User: The target is major sperm protein from Diploscapter pachys: MVNEPTYPEIEVHLPLSGGKAGENLKFPYLEGQSTIKLQNNSLTQKYAFKLKTNNHPAYQIAPVKGVLDANHNITIVVVRTRKPFKDDKLQISIVPISEADAKREIDDVFKRDDSKVMHKTINCLRG

The starting minibinder is: SDDGRPVILELPIGNKPFYMANTKEQWDNMSKEELKKIFKLAGISDEEFEKNWDEIQKQAEEGFKKALDN

Predicted structure:
């Protein structure tokens, strides 16, 4: 039996809307921008990250991939253009990396270490 | 058809590449000021953005051109 890895040192923070804890990004006008904060609480372990969407014509993502250094956080900007919702999802993939890996092509690291990749899925909702 | 497939642009900002996913339509519809605002939210100062703006435009153009050739 294979369980998906989890890395509790990695926190994913979304803006709250409506005051409830959620795993959703909200776009009440079909367009606009939102942010995701990725926080690495490890003092020593670096991670690589990448994002994917199932509705790419609607979304720009900056940065879409990169390195998340130990004891650092980053802000990912998600910009939605005015397109229909199609059960929109945003997937964040995170994998631990070494110092040497931080200088390699990020997609190669994800491919090499596929079994170590943690995935988080965020719904992108109207409103 | 391949219109609207996102391209991951490698943009030179500071000492590290900054990767941004866009379709060409999305990129072409962004003004400089809109893009500067996005980069600022992502942690890029206005000063660093202005310093690199010409190279950002060149790399975006080359990135979309390369994707079209594939």
């Amino acid at each position: 039996m294979v369980n998906e890895p989890t890395y509790p040192e990695i926190e994913v923070h979304l803006p709250l809307s409506g005051g409830k804890a959620g795993e959703n990004l909200k776009f009440p006008y079909l367009e606009g921008q939102s942010t995701i904060k990725l926080q690495n609480n490890s003092l020593t372990q670096k991670y690589a990250f990448k994002l994917k969407t199932n509705n790419h014509p609607a979304y720009q993502i900056a940065p879409v991939k990169g390195v998340l250094d130990a004891n650092h956080n980053i802000t990912i900007v998600v910009v939605r253009t005015r397109k229909p919702f199609k059960d929109d999802k945003l997937q964040i993939s995170i994998v631990p990396i070494s110092e040497a890996d931080a200088k390699r092509e990020i997609d190669d690291v994800f491919k090499r270490d596929d079994s170590k990749v943690m995935h988080k899925t965020i719904n992108c909702l109207r409103g | 058809s391949d219109d609207g497939r996102p391209v991951i642009l490698e943009l030179p900002i500071g000492n590290k590449p900054f990767y941004m996913a866009n379709t060409k339509e999305q990129w072409d519809n962004m003004s400089k000021e809109e893009l500067k605002k996005i980069f600022k939210l992502a942690g890029i100062s206005d000063e660093e953005f202005e310093k690199n703006w010409d190279e950002i435009q060149k790399q975006a153009e080359e990135g979309f051109k390369k994707a079209l050739d594939n």

Where do they meet?

Reply: The binder's second strand pairs with the target's backbone at Ile61 and Val64. Its first helix meets the target's His56 to Gln60 stretch, and its second covers target Val77 and Val79. All structures and binding changes here are computed predictions, not observations.

User: Binder Pro6 sits in a loop against target His56. Does P6Q help or hurt?

Reply: It helps, by prediction, and this variant becomes the current lead. Gln6 still rests against target His56, so the contacts don't explain the gain; losing proline may let the loop settle more comfortably.

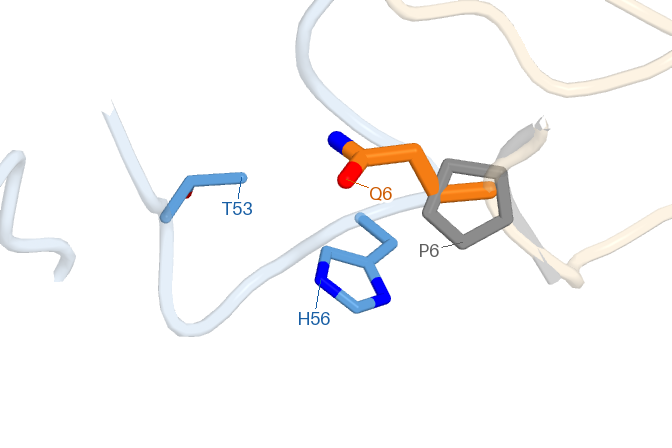
P6Q beside target Thr53 and His56, with the old side chain gray, the new one orange and target residues blue. Dashes in these pictures mark polar contacts in a single prediction; some don't hold up in repeat predictions, and the text doesn't count them.

User: In that lead, Ile8 contacts target Val64, and Ile38 target Val77 and Val79. Thr23 grazes target His56 and Pro57, and Ala42 the patch around target Val77. Is I8V+T23I+I38L+A42D harmful or helpful to the complex?

Reply: Very harmful, as modelled. No reliable placement emerges. Putting aspartate's charge beside a largely nonpolar patch could be costly, though no edit is isolated.

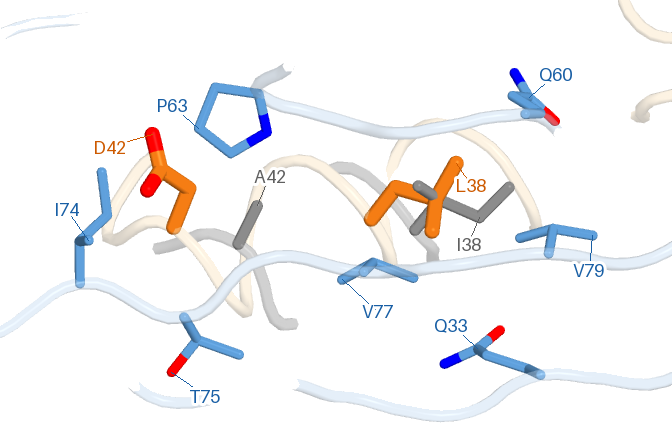
I38L and A42D near target Pro63, Thr75, Val77 and Val79.

User: Gln26 hydrogen-bonds to the target backbone at His56, Pro57 and Tyr59. Gly4 brushes target His56 and Pro57, Ala21 pairs with target Ile61, and Met30 contacts target Gln60. Does G4Q+A21Y+Q26M+M30L push affinity up or down?

Reply: Far down, in the prediction. Tyr21 keeps the pairing and adds contacts, but Leu30 hardly reaches target Gln60, and Met26 packs without hydrogen-bonding. Extra bulk apparently cannot make up for glutamine's amide.

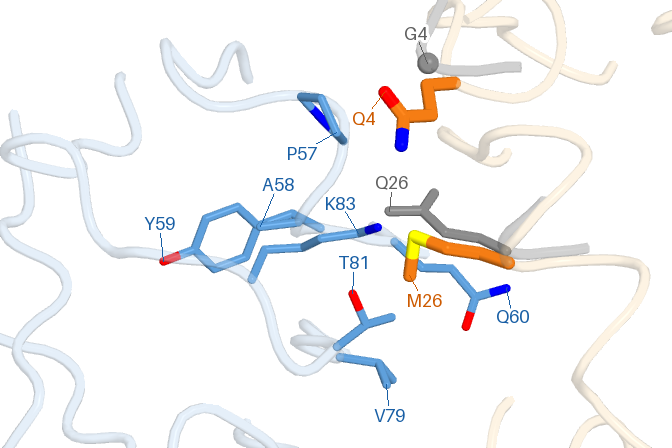
Q26M and G4Q with target Pro57, Tyr59, Gln60 and Lys83.

User: Phe18, on the second strand, lies against target Ala62 and Pro63. Does F18M improve binding, or is it a liability?

Reply: Neither; it's predicted to be neutral, and the current lead stays. Met18 covers the same residues, suggesting that this nonpolar spot doesn't require an aromatic ring.

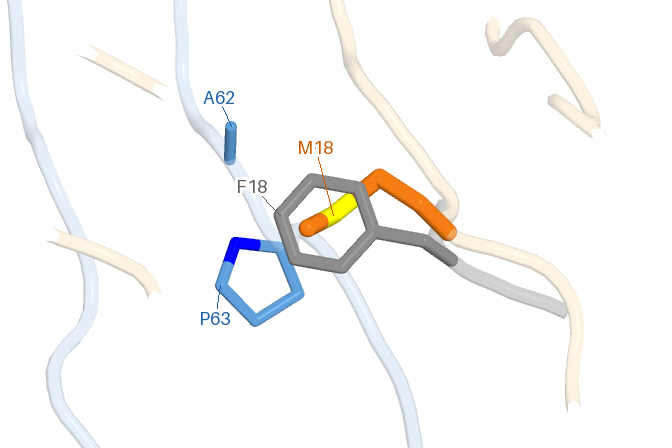
F18M against target Ala62 and Pro63.

User: Next to Phe18, Tyr19 pairs with target Val64 and leans on target Lys65. Lys16 skims target Asp69, and Met30 meets target Gln60. Does K16V+F18Y+Y19D+M30I help or hurt?

Reply: It hurts badly in the model, leaving no trustworthy complex. Aspartate might attract target Lys65, but it offers little packing surface and suits strands poorly, which may undermine the pairing.

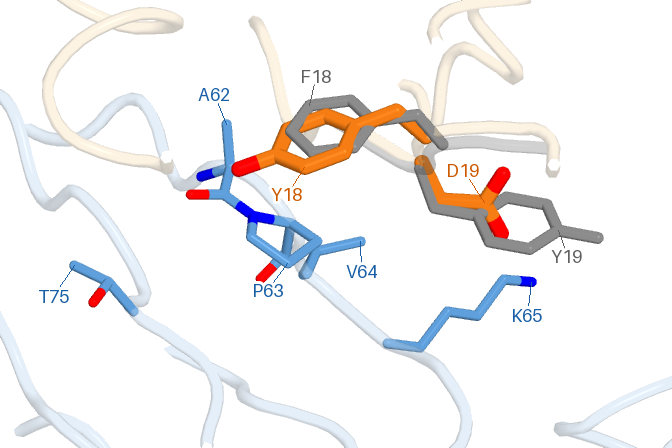
Y19D and F18Y along target Ala62, Pro63, Val64 and Lys65.

User: Y19H+A21K+Q26D+W27D changes both strand-pairing residues, the backbone-binding Gln26, and Trp27, which grazes target Gln60. Is it harmful or helpful?

Reply: Severely harmful, by prediction. The binder's position becomes uncertain. Aspartate is shorter than glutamine and lacks its hydrogen-bond donor, so position 26 is one plausible cause among several.

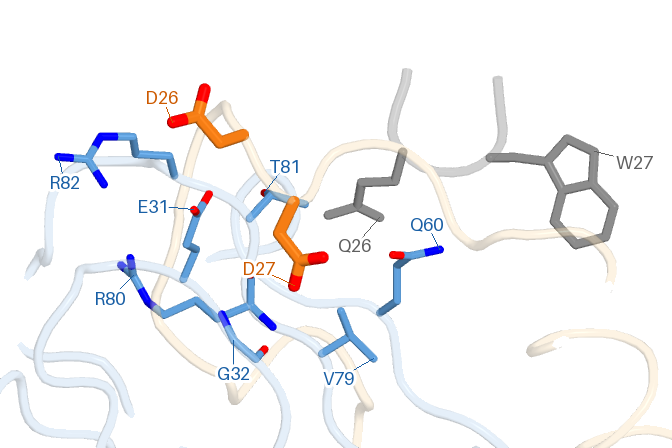
Q26D and W27D, overlaid on the current lead's pose, near target Gln60, Arg80 and Thr81.

User: Ala21 touches target Val64, Glu25 forms a salt bridge with target Lys83, and Leu41 contacts target Val77, which Ala42 brushes. I'd welcome your opinion on whether A21L+E25F+L41G+A42F pushes affinity up or down.

Reply: Sharply down, as computed. Leu21 keeps the strand pairing and Phe42 reaches target Ile74, but Phe25 and Gly41 make no lasting contact. Unedited Gln26 also loses its bond to target His56, and Ile38 leaves target Val79, suggesting that both helices shift.

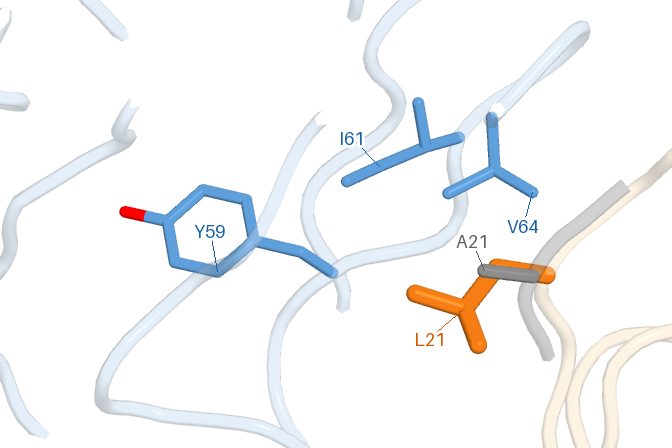
A21L beside target Tyr59, Ile61 and Val64.

User: Gln26, in the first helix, rests on target Gln60 while bonding to the neighbouring backbone. Does Q26V alone improve binding, or is it a liability?

Reply: It's a predicted liability. Val26 contacts target Gln60 and Thr81, but its hydrocarbon side chain cannot hydrogen-bond to target His56, Pro57 or Tyr59. As a lone edit, it gives good reason to think those bonds matter.

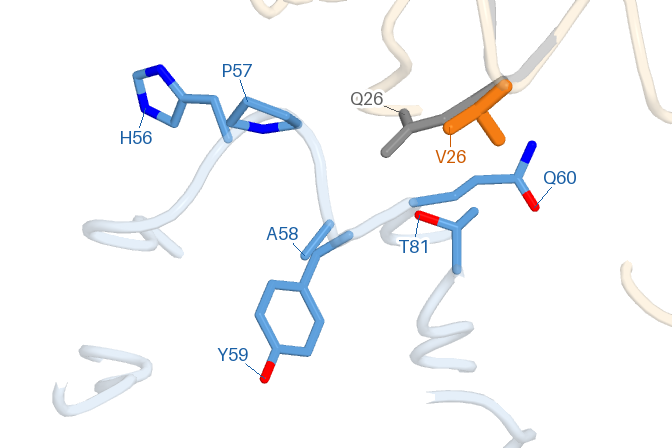
Q26V with target His56, Pro57, Tyr59, Gln60 and Thr81.

User: G4W+E25D+Q26W+I38F replaces that glutamine too, along with Gly4 near target Pro57, Glu25 opposite target Lys83, and Ile38 on target Val77 and Val79. Does it help or hurt?

Reply: It hurts, the model says. Trp4 finds a patch around target Thr53, Trp26 meets target Gln60 and Thr81, and Phe38 spreads onto target Gln60 and Ala62. However, the salt bridge, Gln26's hydrogen bonds and Gln6's contact with target His56 disappear, probably outweighing the added packing.

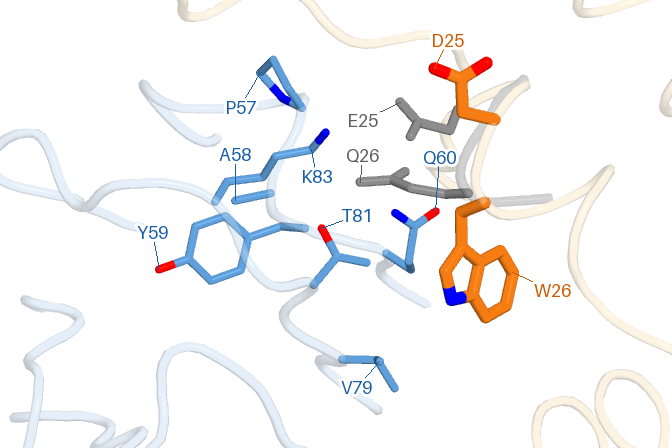
Q26W and E25D near target Gln60, Thr81 and Lys83.

User: Is E25D+I38F harmful or helpful when joined by K16M+M20E? Lys16 only skims target Asp69, while Met20 covers target Ala62.

Reply: Strongly harmful, in the prediction, with no dependable binding arrangement. Glu20 would bring a charge against a nonpolar alanine, and the cost of shedding its water may contribute.

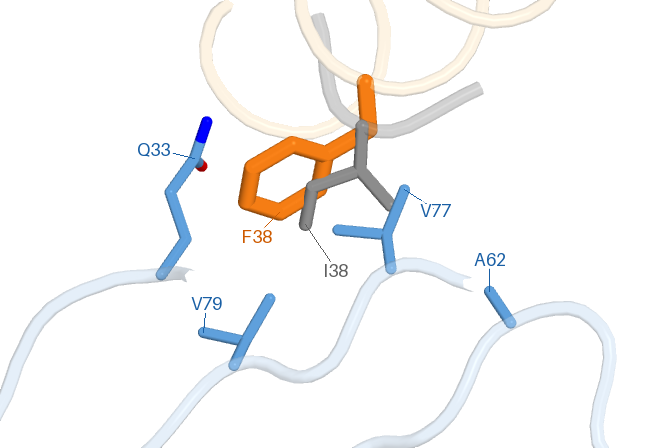
I38F, overlaid on the current lead's pose, with target Gln33, Ala62, Val77 and Val79.

User: Leu41, in the second helix, sits against target Val77. Does L41K push affinity up or down?

Reply: Neither direction, it seems from the model, so the current lead keeps leucine. Lys41 gives up that packing and hydrogen-bonds to target Gln33, apparently a roughly even trade.

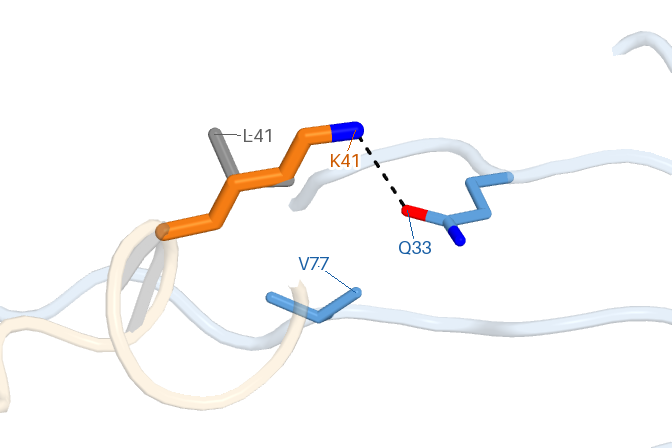
L41K with target Gln33 and Val77.

User: Gln6 contacts target His56, which Thr23 brushes; Gln26 holds the target backbone, and Leu41 meets target Val77. Does Q6H+T23A+Q26P+L41R improve binding, or is it a liability?

Reply: It's a major liability, as computed. His6 keeps its contact, Ala23 has none, and Arg41 bonds to target Gln33 much as lysine does. Pro26 is the likeliest cause, since it removes the amide's hydrogen bonds and can distort a helix.

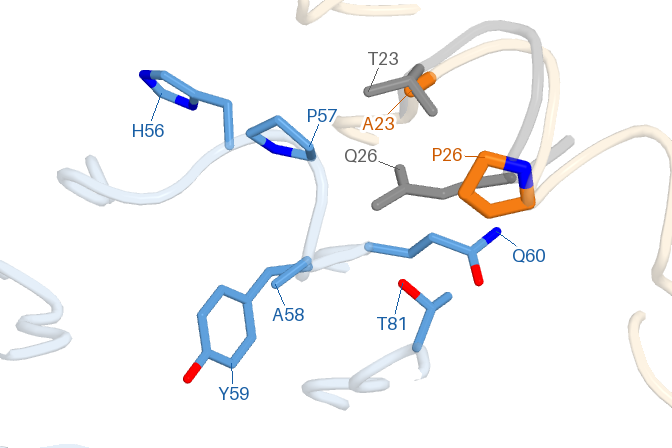
Q26P and T23A near target His56, Pro57, Gln60 and Thr81.

User: Lys16 and Asn22 lightly touch target Asp69 and Gln60, respectively. Ala21 pairs with target Ile61, and Glu25 with target Lys83. Does K16L+A21R+N22I+E25Q help or hurt?

Reply: It's expected to hurt greatly. Arg21 stays paired and Ile22 rests on target Gln60, but the salt bridge goes. Gln26 switches to target Thr81, while Gln6 takes up the target backbone at His56 and Tyr59. Bulkier strand residues may be displacing the first helix.

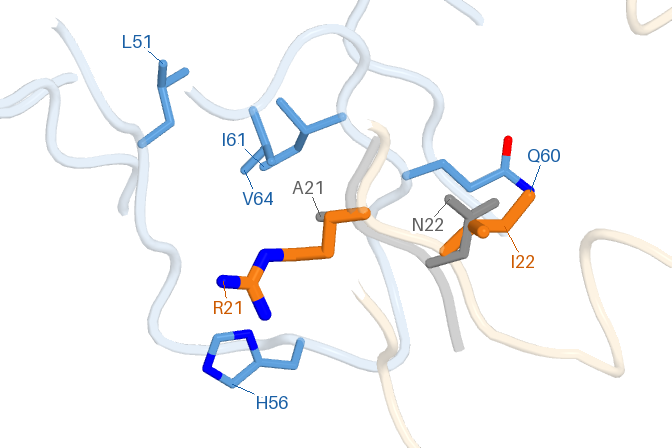
A21R and N22I with target His56, Gln60, Ile61 and Val64.

User: Tyr19 and Ala21 lay their side chains on target Lys65 and Val64, while Gly4 and Ala42 make only glancing contacts. Is G4S+Y19L+A21N+A42P harmful or helpful?

Reply: Very harmful, according to the model. Yet Leu19 and Asn21 retain the strand contacts, and Pro42 meets target Val77, so the contacts leave the drop unexplained. Helix strain from proline, or a polar asparagine against valine, could contribute.

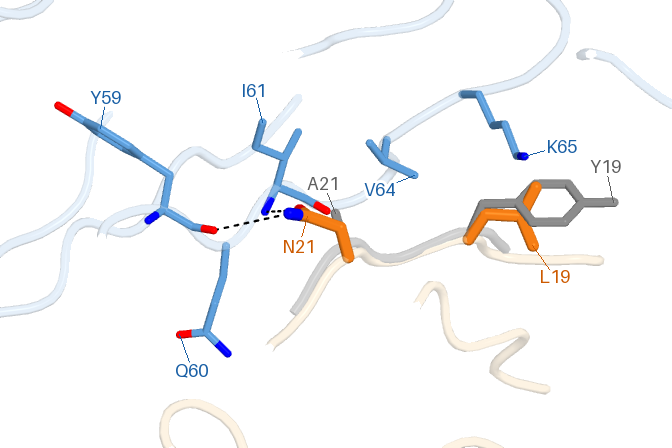
Y19L and A21N along target Ile61, Val64 and Lys65.

User: Y19D+A21V+T23Y+Q26T alters the residues paired with target Val64 and Ile61, plus Thr23 and Gln26 beside target His56 and Pro57. Would you expect affinity to go up or down?

Reply: Steeply down, by prediction. No convincing docking remains. Threonine is probably too short to reproduce Gln26's bonds, and Asp19 may again weaken the strand.

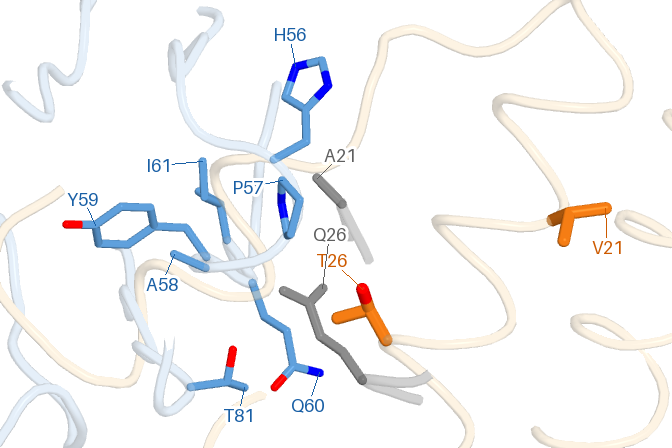
Q26T and A21V, overlaid on the current lead's pose, near target His56, Tyr59, Gln60 and Ile61.

User: Gln6 touches target His56, Ala21 target Val64, and both Gln26 and Met30 target Gln60. Does Q6S+A21V+Q26E+M30F improve binding, or is it a liability?

Reply: It's a serious liability in the model, which cannot place the binder reliably. Glutamate has glutamine's shape but cannot donate hydrogen bonds to backbone carbonyls, which may be part of the reason.

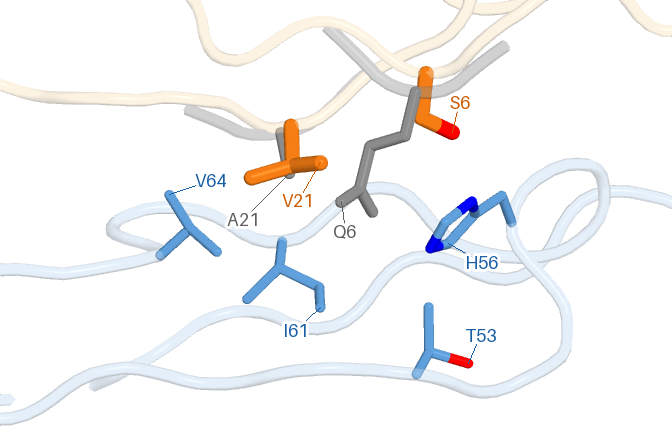
A21V and Q6S, overlaid on the current lead's pose, with target Thr53, His56, Ile61 and Val64.

User: Does Y19E+A21P+Q26R+I38Y help or hurt? It covers the strand-pairing Tyr19 and Ala21, the backbone-binding Gln26, and Ile38 on target Val77 and Val79.

Reply: It hurts severely, as predicted, and no clear complex emerges. Proline lacks the backbone NH used in strand pairing, making Pro21 a suspect, although both helices change too.

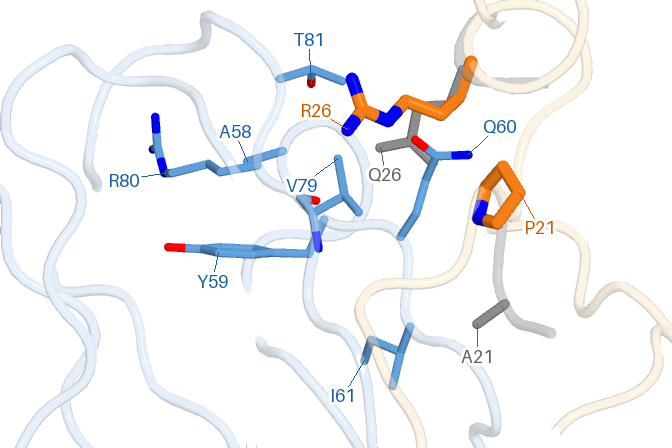
Q26R and A21P, overlaid on the current lead's pose, near target Tyr59, Gln60, Ile61 and Thr81.

User: Gly4 grazes target His56 and Pro57, Pro17 has no stable partner, Phe18 covers target Ala62 and Pro63, and Asn22 brushes target Gln60. Is G4D+P17T+F18M+N22S harmful or helpful?

Reply: Helpful, by prediction, and it becomes the current lead. Asp4 settles against target Pro57, and Ser22 both contacts and hydrogen-bonds to target Gln60. Thr17 still has no steady partner but may suit the strand better than proline. Met18 keeps the same contacts and is neutral alone, so the gain probably comes from among the other edits.

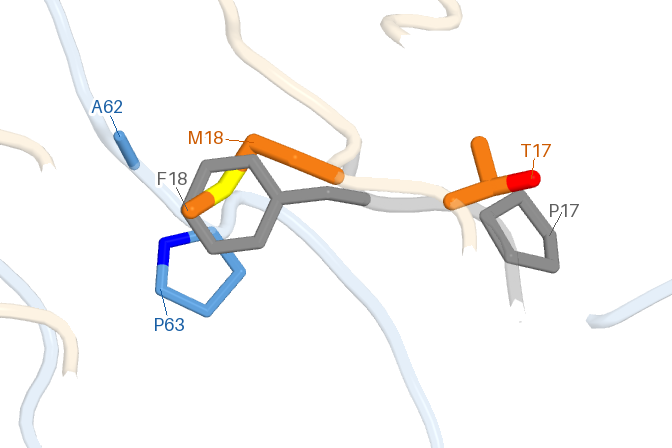
F18M and P17T beside target Ala62 and Pro63.

User: Which design is best overall?

Reply: The one carrying G4D+P6Q+P17T+F18M+N22S, which has a confidently modelled interface and is predicted to bind far better than the start: SDDDRQVILELPIGNKTMYMASTKEQWDNMSKEELKKIFKLAGISDEEFEKNWDEIQKQAEEGFKKALDN

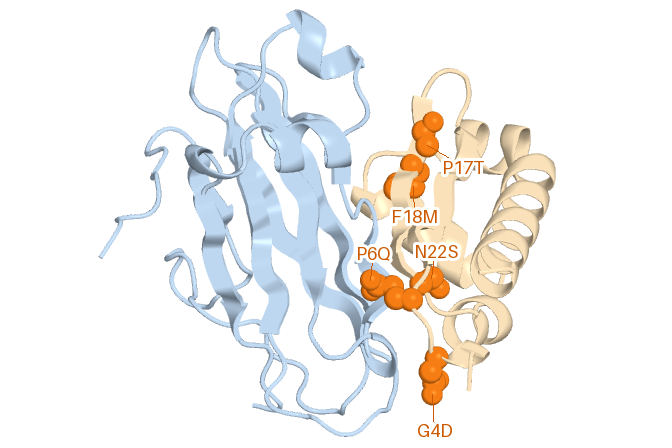
The final complex, with the target pale blue, the binder pale orange and side chains that differ from the start as orange spheres.

User: What does this target want from a binder?

Reply: The predictions favor a strand paired with target Val64 and Ile61 through Tyr19 and a small Ala21. Every variant replacing either fares far worse, though always alongside other edits. Nonpolar side chains suit the target's Ala62 and Pro63 patch: phenylalanine or methionine at binder position 18, and methionine at 20.

The best-supported side chain is Gln26, whose amide bonds to the target backbone. Around it, the predictions favor Gln6 over proline against target His56, and the best design has Glu25 facing target Lys83, Ser22 at target Gln60 and Asp4 at target Pro57. In the second helix, Ile38 covers target Val77 and Val79, while position 41 accepts leucine or lysine.

They argue against trading Gln26's hydrogen bonds for bulk and, more tentatively, against acidic residues at binder positions 19 and 20, enlarging Ala21 or Ala42, and putting proline in the paired strand or the helices.